Engineer: The target is a bacteriocin immunity protein from Leuconostoc: MTEKYEEYNLKAVSLIKKMIANLSVNEKELKDLLTKYELDLVADKTSHNFIFPKLQNDFTMYLYEHGFSISKENMQLYFELSQLINKAGFKVMPPLI

The starting minibinder is: SRIKRKLKRQIKKLKRIFKDRREARRYLSAMLEYLEENGEEGVKLLAFPLYNFVVYYNDDDNEEVKEVEASIQEVILEIVEEN

Co-folded model of the target and the binder:
Amino acid sequence: MTEKYEEYNLKAVSLIKKMIANLSVNEKELKDLLTKYELDLVADKTSHNFIFPKLQNDFTMYLYEHGFSISKENMQLYFELSQLINKAGFKVMPPLI
Amino acid sequence: SRIKRKLKRQIKKLKRIFKDRREARRYLSAMLEYLEENGEEGVKLLAFPLYNFVVYYNDDDNEEVKEVEASIQEVILEIVEEN
Repeated sequence: MTEKYEEYNLKAVSLIKKMIANLSVNEKELKDLLTKYELDLVADKTSHNFIFPKLQNDFTMYLYEHGFSISKENMQLYFELSQLINKAGFKVMPPLI
Repeated sequence: SRIKRKLKRQIKKLKRIFKDRREARRYLSAMLEYLEENGEEGVKLLAFPLYNFVVYYNDDDNEEVKEVEASIQEVILEIVEEN
């Protein structure tokens, strides 16, 4: 169980690094957001259950606040990350807006 | 609008698929009401909650849910292109 959890963590970090590598110089806030969560996942100082739901919420709010300004490549990487989070068992029903 | 029509279609499909899951149906009914009551900008705010809902209920064995997930991904990508 712990080994499988660590595998999901490593895959999530890999996806986040790919997203960061695709960022333009004008996407500093998104870079800071993704870098924060990359470091949290590497450090593993808290339960993984809390990191992934917070990431999903913060990413969603970033897009709403910035008019959905993101590359299609990074949007697709986020879809992969979301599917990984679900497979890891961190199912969080989204709040109604 | 095109985005509103696409999301409405997917919400209606999900209500049929999950007709026997009370919490899921209540969530989807609330989203449908929101969609009917709001204009294009408000409708774009539903794209991620709906996507997260589908990922939440996506069992690997359900092909209809997978098709809905892919359709919602395409709607989100359309929104990104329009930014």

Analyst: All structures and effects on binding here are computed predictions rather than measurements.

Engineer: The first binder mutant is Tyr27Phe+Val80Asn. Tyr27 lies against target Met93, Pro94 and Leu96 and hydrogen-bonds to the backbone of Pro94 and Pro95. Binder Val80 meets target Ile70 and Met75. What happens?

Analyst: It ranks far worse than the start, with no reliable pose. Phenylalanine lacks the bonding hydroxyl, and asparagine brings a polar amide to a greasy patch, so either could be responsible.

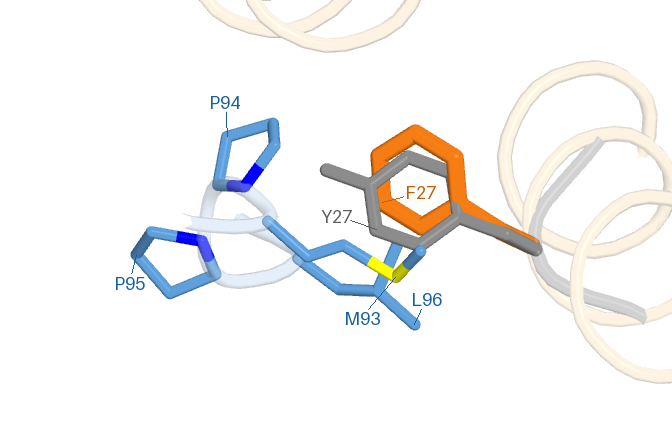
Tyr27Phe is overlaid on the baseline pose near target Met93, Pro94, Pro95 and Leu96, with the old side chain gray, the new orange and the target blue. The close-ups each come from a single predicted structure, whose polar contacts are dashed; a bond that most other predictions lack is treated as absent in the text.

Engineer: What about Phe48Leu+Leu77Ser? Phe48, on helix 3, sits among target Phe59, Thr60, Leu63, Tyr64, Phe68, Met75 and Tyr78. Leu77, on helix 4, touches target Lys72, Met75, Gln76 and Phe79.

Analyst: The calculation strongly disfavors it and cannot place the binder with confidence. Shrinking both side chains probably removes too much nonpolar surface.

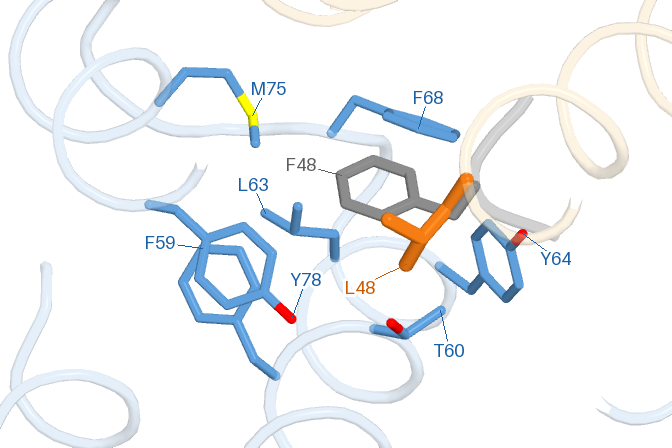
Phe48Leu is overlaid on the baseline pose among target Tyr64, Phe68, Met75 and Tyr78.

Engineer: And Glu23Arg+Tyr56Arg+Asn83Glu? Tyr56 rests on target Lys91, Val92 and Met93. Glu23 grazes target Met93, and Asn83 grazes target Gly67 and Phe68.

Analyst: This ranks much worse, and the pose changes. Arg23 now meets target Tyr64, Arg56 hydrogen-bonds to target Asn57, and Glu83 skims target Gln83. The altered charges may not suit the original arrangement.

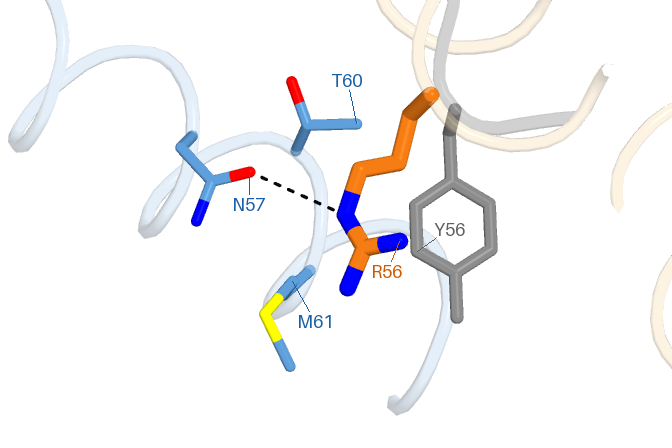
Tyr56Arg appears near target Asn57, Thr60 and Met61, with the old binder overlaid on the new pose.

Engineer: Tyr27Leu+Leu77Ala+Asn83Leu revisits the contacts around target Pro94, Met75 and Gly67, respectively. How does it fare?

Analyst: It is heavily disfavored, and no dependable pose emerges. Leucine cannot make Tyr27's side-chain hydrogen bonds, and alanine has less reach than Leu77. Both are plausible costs.

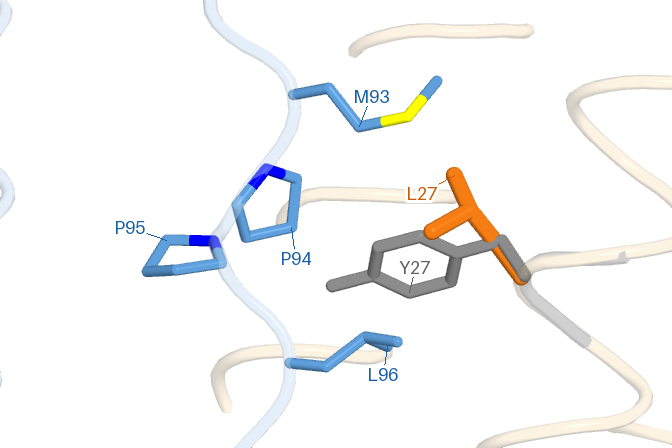
Tyr27Leu is overlaid on the baseline pose beside target Met93 through Leu96.

Engineer: What does Lys44Arg+Phe48Leu do? Lys44 only brushes target Tyr64 and Phe68, part of the patch that binder Phe48 covers.

Analyst: The ranking is about level, so the baseline stays. Leu48 keeps target Thr60, Leu63, Phe68 and Tyr78, while binder Arg44 and Asn83 hydrogen-bond to the backbone of target Gly67. Those bonds may offset lost packing. Since leucine is tolerated here, Leu77Ser becomes the likelier cause of the earlier drop.

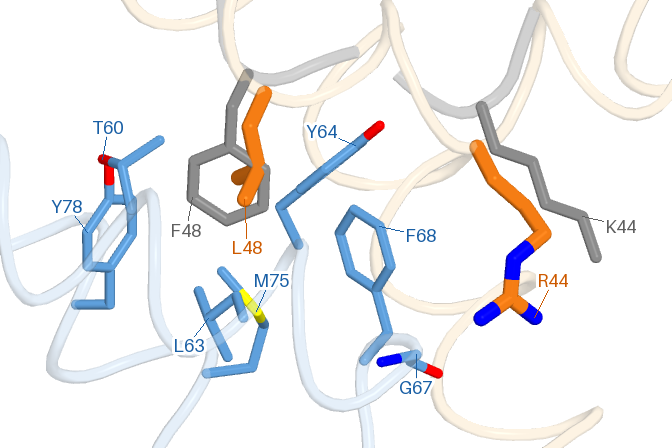
Phe48Leu+Lys44Arg is shown with target Thr60, Leu63, Gly67, Phe68 and Tyr78.

Engineer: Next is Tyr51Ser+Ile79Val. Tyr51 touches target Phe79 and Ser82 and hydrogen-bonds to the former's backbone. Binder Ile79 leans on target Phe68.

Analyst: It ranks worse. Val79 still reaches target Phe68, but Ser51 has no stable contact, and among other shifts binder Val55 loses its backbone bond to target Asn86. That suggests position 51 needs bulk.

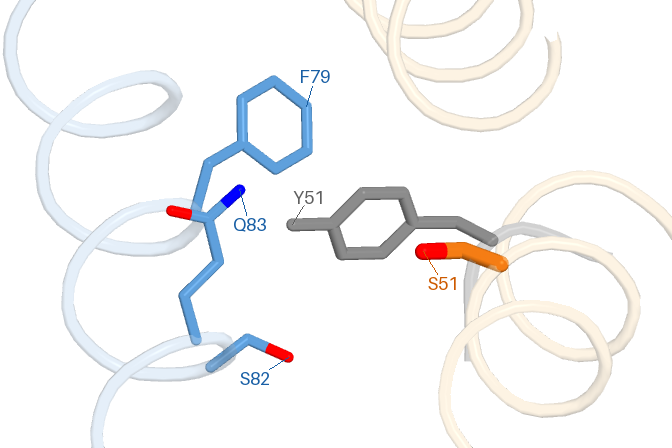
Tyr51Ser is shown with target Phe79, Ser82 and Gln83.

Engineer: How about Lys4Arg+Ala30Ser+Asn52Leu? Lys4 has no lasting target contact, Ala30 grazes target Leu96, and Asn52 lies against target Pro94.

Analyst: The calculation favors it, making it the new baseline. Leu52 stays on target Pro94, while Arg4 and Ser30 make no steady contact. Binder Pro49 gains target Tyr64, and Asn83 bonds to the backbone of target Gly67. Leucine plausibly suits the nonpolar proline ring better than an amide does, though its effect is not isolated.

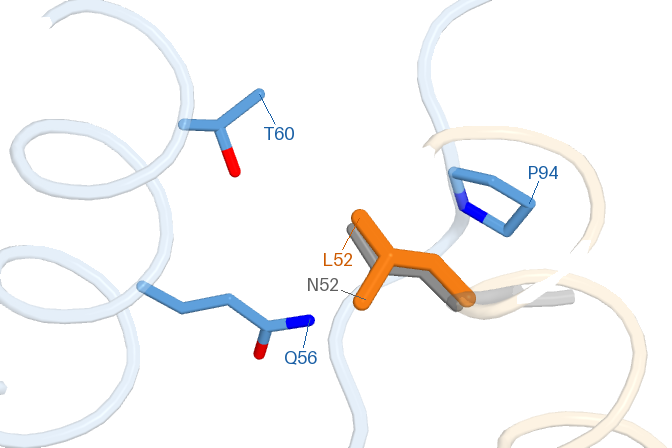
Asn52Leu is shown with target Gln56, Thr60 and Pro94.

Engineer: And Leu46Ile+Gln73Asn+Val80Pro? Leu46 touches target Ile97, Gln73 target Phe79, and Val80 target Ile70 and Met75.

Analyst: That ranks far worse, without a trustworthy pose. Proline may distort helix 4, but the shorter side chain at 73 or the branching at 46 could also matter.

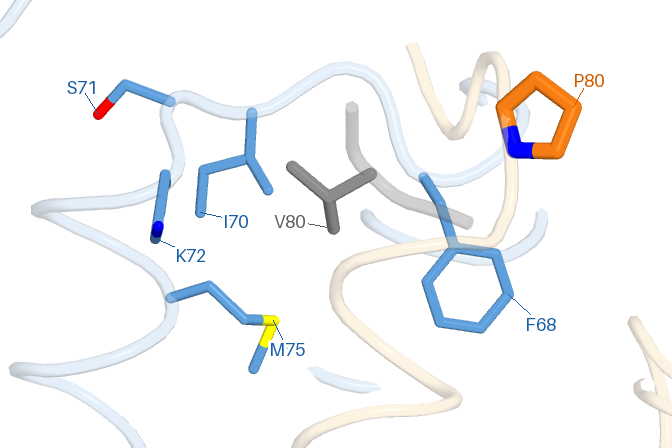
Val80Pro is overlaid on the baseline pose near target Phe68, Ile70 and Met75.

Engineer: Take Tyr51Phe+Tyr56Val+Tyr57Phe. Tyr51 has its contacts with target Phe79 and Ser82, Tyr56 spans target Lys91 through Pro94 with a backbone bond to Lys91, and Tyr57 meets target Met93.

Analyst: It ranks better, and all three substitutions carry forward. Phe51 keeps the packing without the hydrogen bond, Val56 touches target Lys91 and Met93, and Phe57 retains Met93. Nonpolar contact seems sufficient here, but several contacts are lost, so the gain has no clear structural explanation.

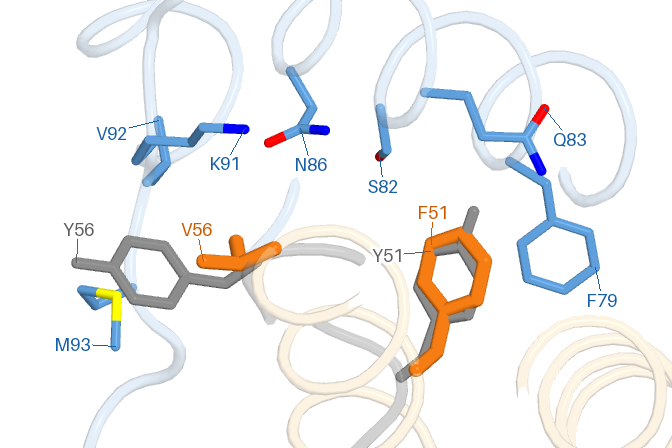
Tyr56Val+Tyr51Phe is shown with target Phe79, Ser82, Lys91 and Met93.

Engineer: What about Leu45Asn+Phe51Tyr? Leu45 touches target Tyr64 and bonds to it through its own backbone. Phe51 rests on target Phe79 and Ser82.

Analyst: The pair is disfavored. Asn45 preserves leucine's interactions, while Tyr51 regains the bond to target Phe79 but loses Ser82. That bond may not repay the cost of taking a hydroxyl out of water, although Asn45 could contribute.

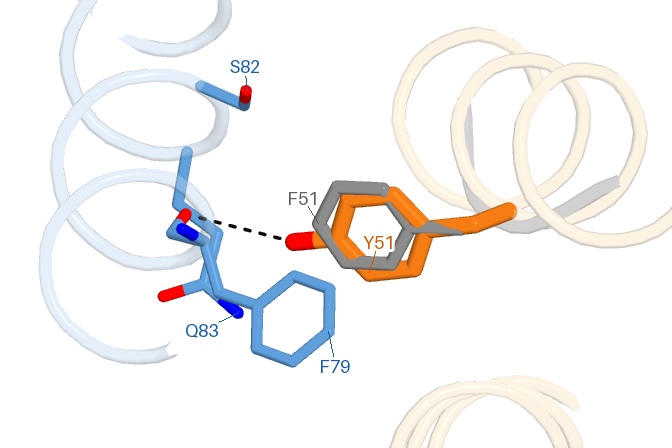
Phe51Tyr is shown with target Phe79, Ser82 and Gln83.

Engineer: In Pro49Asp+Gln73Lys, the old residues touch target Tyr64 and Phe79, respectively. What is predicted?

Analyst: A much worse ranking, with the binder's placement uncertain. Each substitution brings a charge beside an aromatic ring, and this mutant cannot separate their effects.

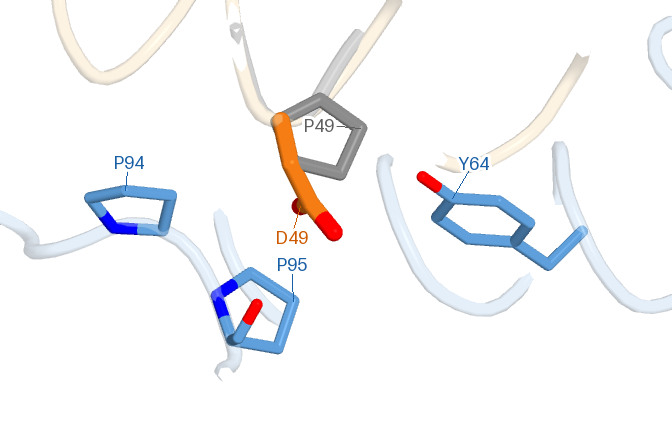
Pro49Asp is overlaid on the baseline pose near target Tyr64, Pro94 and Pro95.

Engineer: And Glu23Phe+Glu69Asn+Gln73Tyr? Glu23 skims target Met93, Glu69 hydrogen-bonds to target Gln83, and Gln73 lies on target Phe79.

Analyst: It is strongly disfavored and yields no reliable pose. Asparagine may be too short for the bond, or tyrosine may crowd target Phe79.

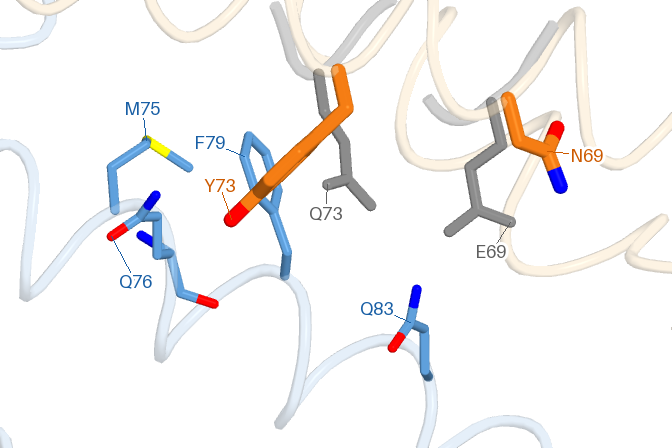
Gln73Tyr+Glu69Asn is overlaid on the baseline pose near target Phe79 and Gln83.

Engineer: How does Tyr34Val+Leu52Met+Phe53Leu compare? Tyr34 meets target Ile97, and Leu52 sits on target Pro94, which binder Phe53 just brushes.

Analyst: The ranking hardly moves, and the baseline is kept. Met52 adds target Val92 and Leu53 reaches target Met93, but Val34 loses contact and binder Leu45 stops packing against target Tyr64. Gains and losses may cancel.

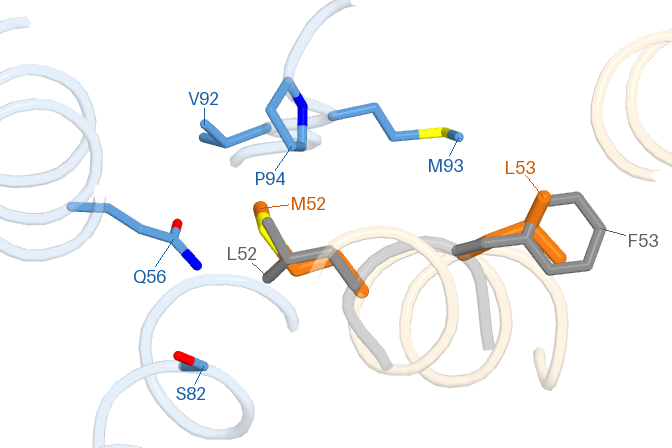
Leu52Met+Phe53Leu is shown with target Val92, Met93 and Pro94.

Engineer: Phe51Tyr+Gln73Lys changes residues that both touch target Phe79. What follows?

Analyst: It ranks far worse, with no convincing pose. Earlier designs hold a pose with Tyr51, whereas both Lys73 mutants lack one, which points toward the lysine, perhaps because its charge is poorly accommodated.

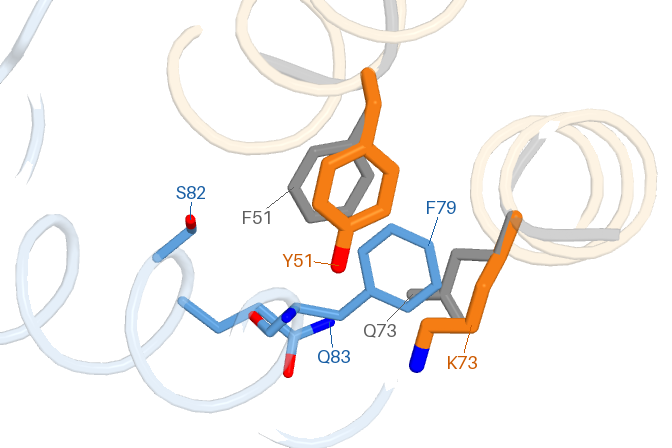
Phe51Tyr+Gln73Lys is overlaid on the baseline pose near target Phe79, Ser82 and Gln83.

Engineer: And Phe51Tyr+Glu81Asp? Phe51 covers target Phe79 and Ser82, while Glu81 touches target Lys72 and forms a salt bridge with it.

Analyst: The calculation disfavors it sharply. Tyr51 again bonds to target Phe79 and loses Ser82, and binder Val55 loses target Gln83. Asp81 keeps the salt bridge, however, and the contacts do not explain so large a drop.

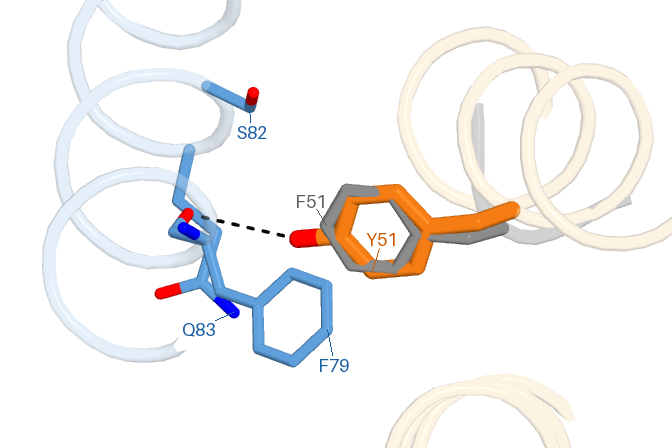
Phe51Tyr appears beside target Phe79, Ser82 and Gln83.

Engineer: What about Leu45Asn+Pro49Asp? Both old residues lie against target Tyr64, and Leu45's backbone bonds to it.

Analyst: It ranks better and becomes the baseline. Asn45 keeps those interactions and adds target Leu96. Asp49 hydrogen-bonds to target Tyr64 and the backbone of Leu96, and touches Pro94. Binder Met31 gains target Pro94 and Ile97. The polar network may tie the target's helix and tail to the binder. Each substitution appears in an earlier disfavored mutant, so their partners seem to matter.

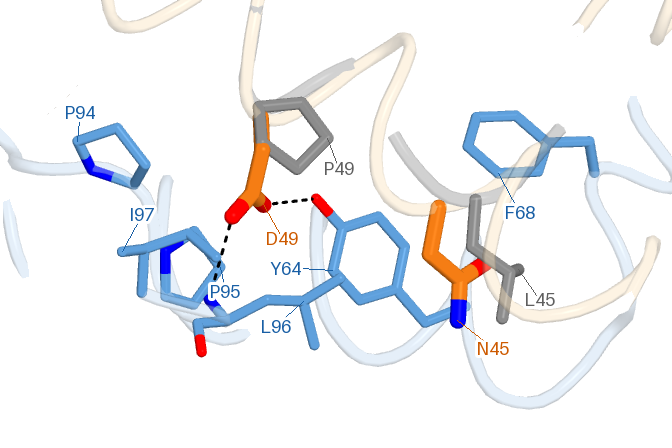
Pro49Asp+Leu45Asn is shown with target Tyr64, Pro94 and Leu96.

Engineer: Consider Lys44Phe+Phe53Val+Ile79Gly. Lys44 and Ile79 now both rest on target Phe68, and Phe53 grazes target Pro94.

Analyst: It ranks much worse and adopts another pose. Phe44 and Gly79 have no stable contact, and Val53 only skims target Phe79 and Ile97. Losing the packing around target Phe68 is a plausible cause, and glycine may also loosen helix 4.

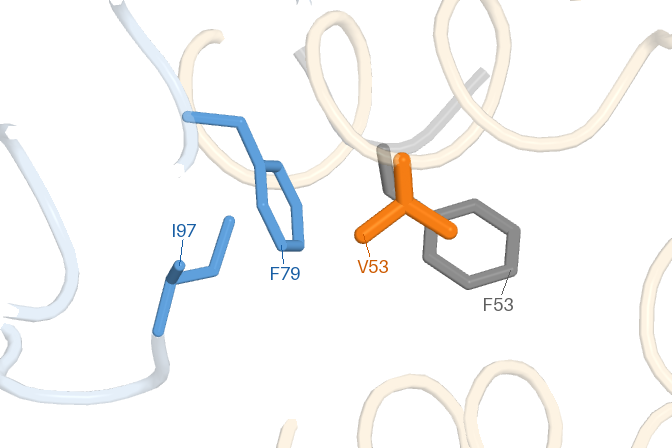
Phe53Val appears near target Phe79 and Ile97, with the old binder overlaid on the new pose.

Engineer: Which design is best overall?

Analyst: The one carrying Lys4Arg+Ala30Ser+Leu45Asn+Pro49Asp+Tyr51Phe+Asn52Leu+Tyr56Val+Tyr57Phe. It ranks far better than the start, with a confidently predicted interface. Its sequence is: SRIRRKLKRQIKKLKRIFKDRREARRYLSSMLEYLEENGEEGVKNLAFDLFLFVVVFNDDDNEEVKEVEASIQEVILEIVEEN

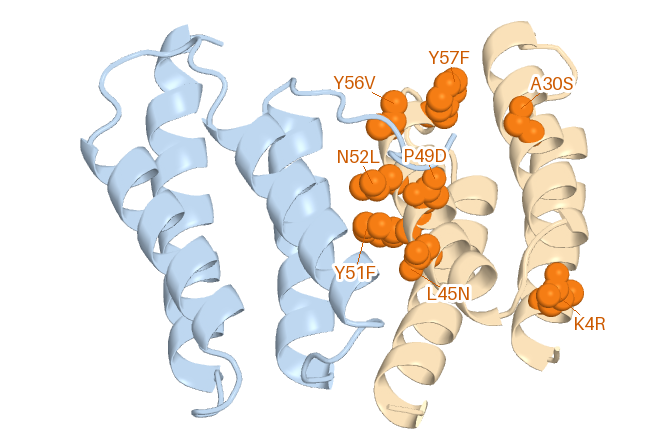
The final complex shows the target in pale blue and the binder in pale orange, with side chains that differ from the start as orange spheres.

Engineer: So what does this target want from a binder?

Analyst: The predictions favor a nonpolar core on helices 3 and 4, with binder Phe48, Phe51, Ile76, Leu77, Ile79 and Val80 covering the patch around target Phe68, Met75 and Phe79. Along the target's tail, Lys91 to Ile97, they favor aromatic or aliphatic groups: binder Tyr27, Met31, Leu52, Val56 and Phe57. Polar residues fit where they have partners, with binder Asn45 and Asp49 at target Tyr64 and Leu96, Glu69 at target Gln83, and Glu81 at target Lys72.

The calculation disfavors mutants that replace binder Tyr27 or Gln73, shrink Leu77 or Ile79, or put serine or tyrosine at 51, arginine at 56, or asparagine or proline at 80. These substitutions all come in combinations, so each single-position preference remains an inference.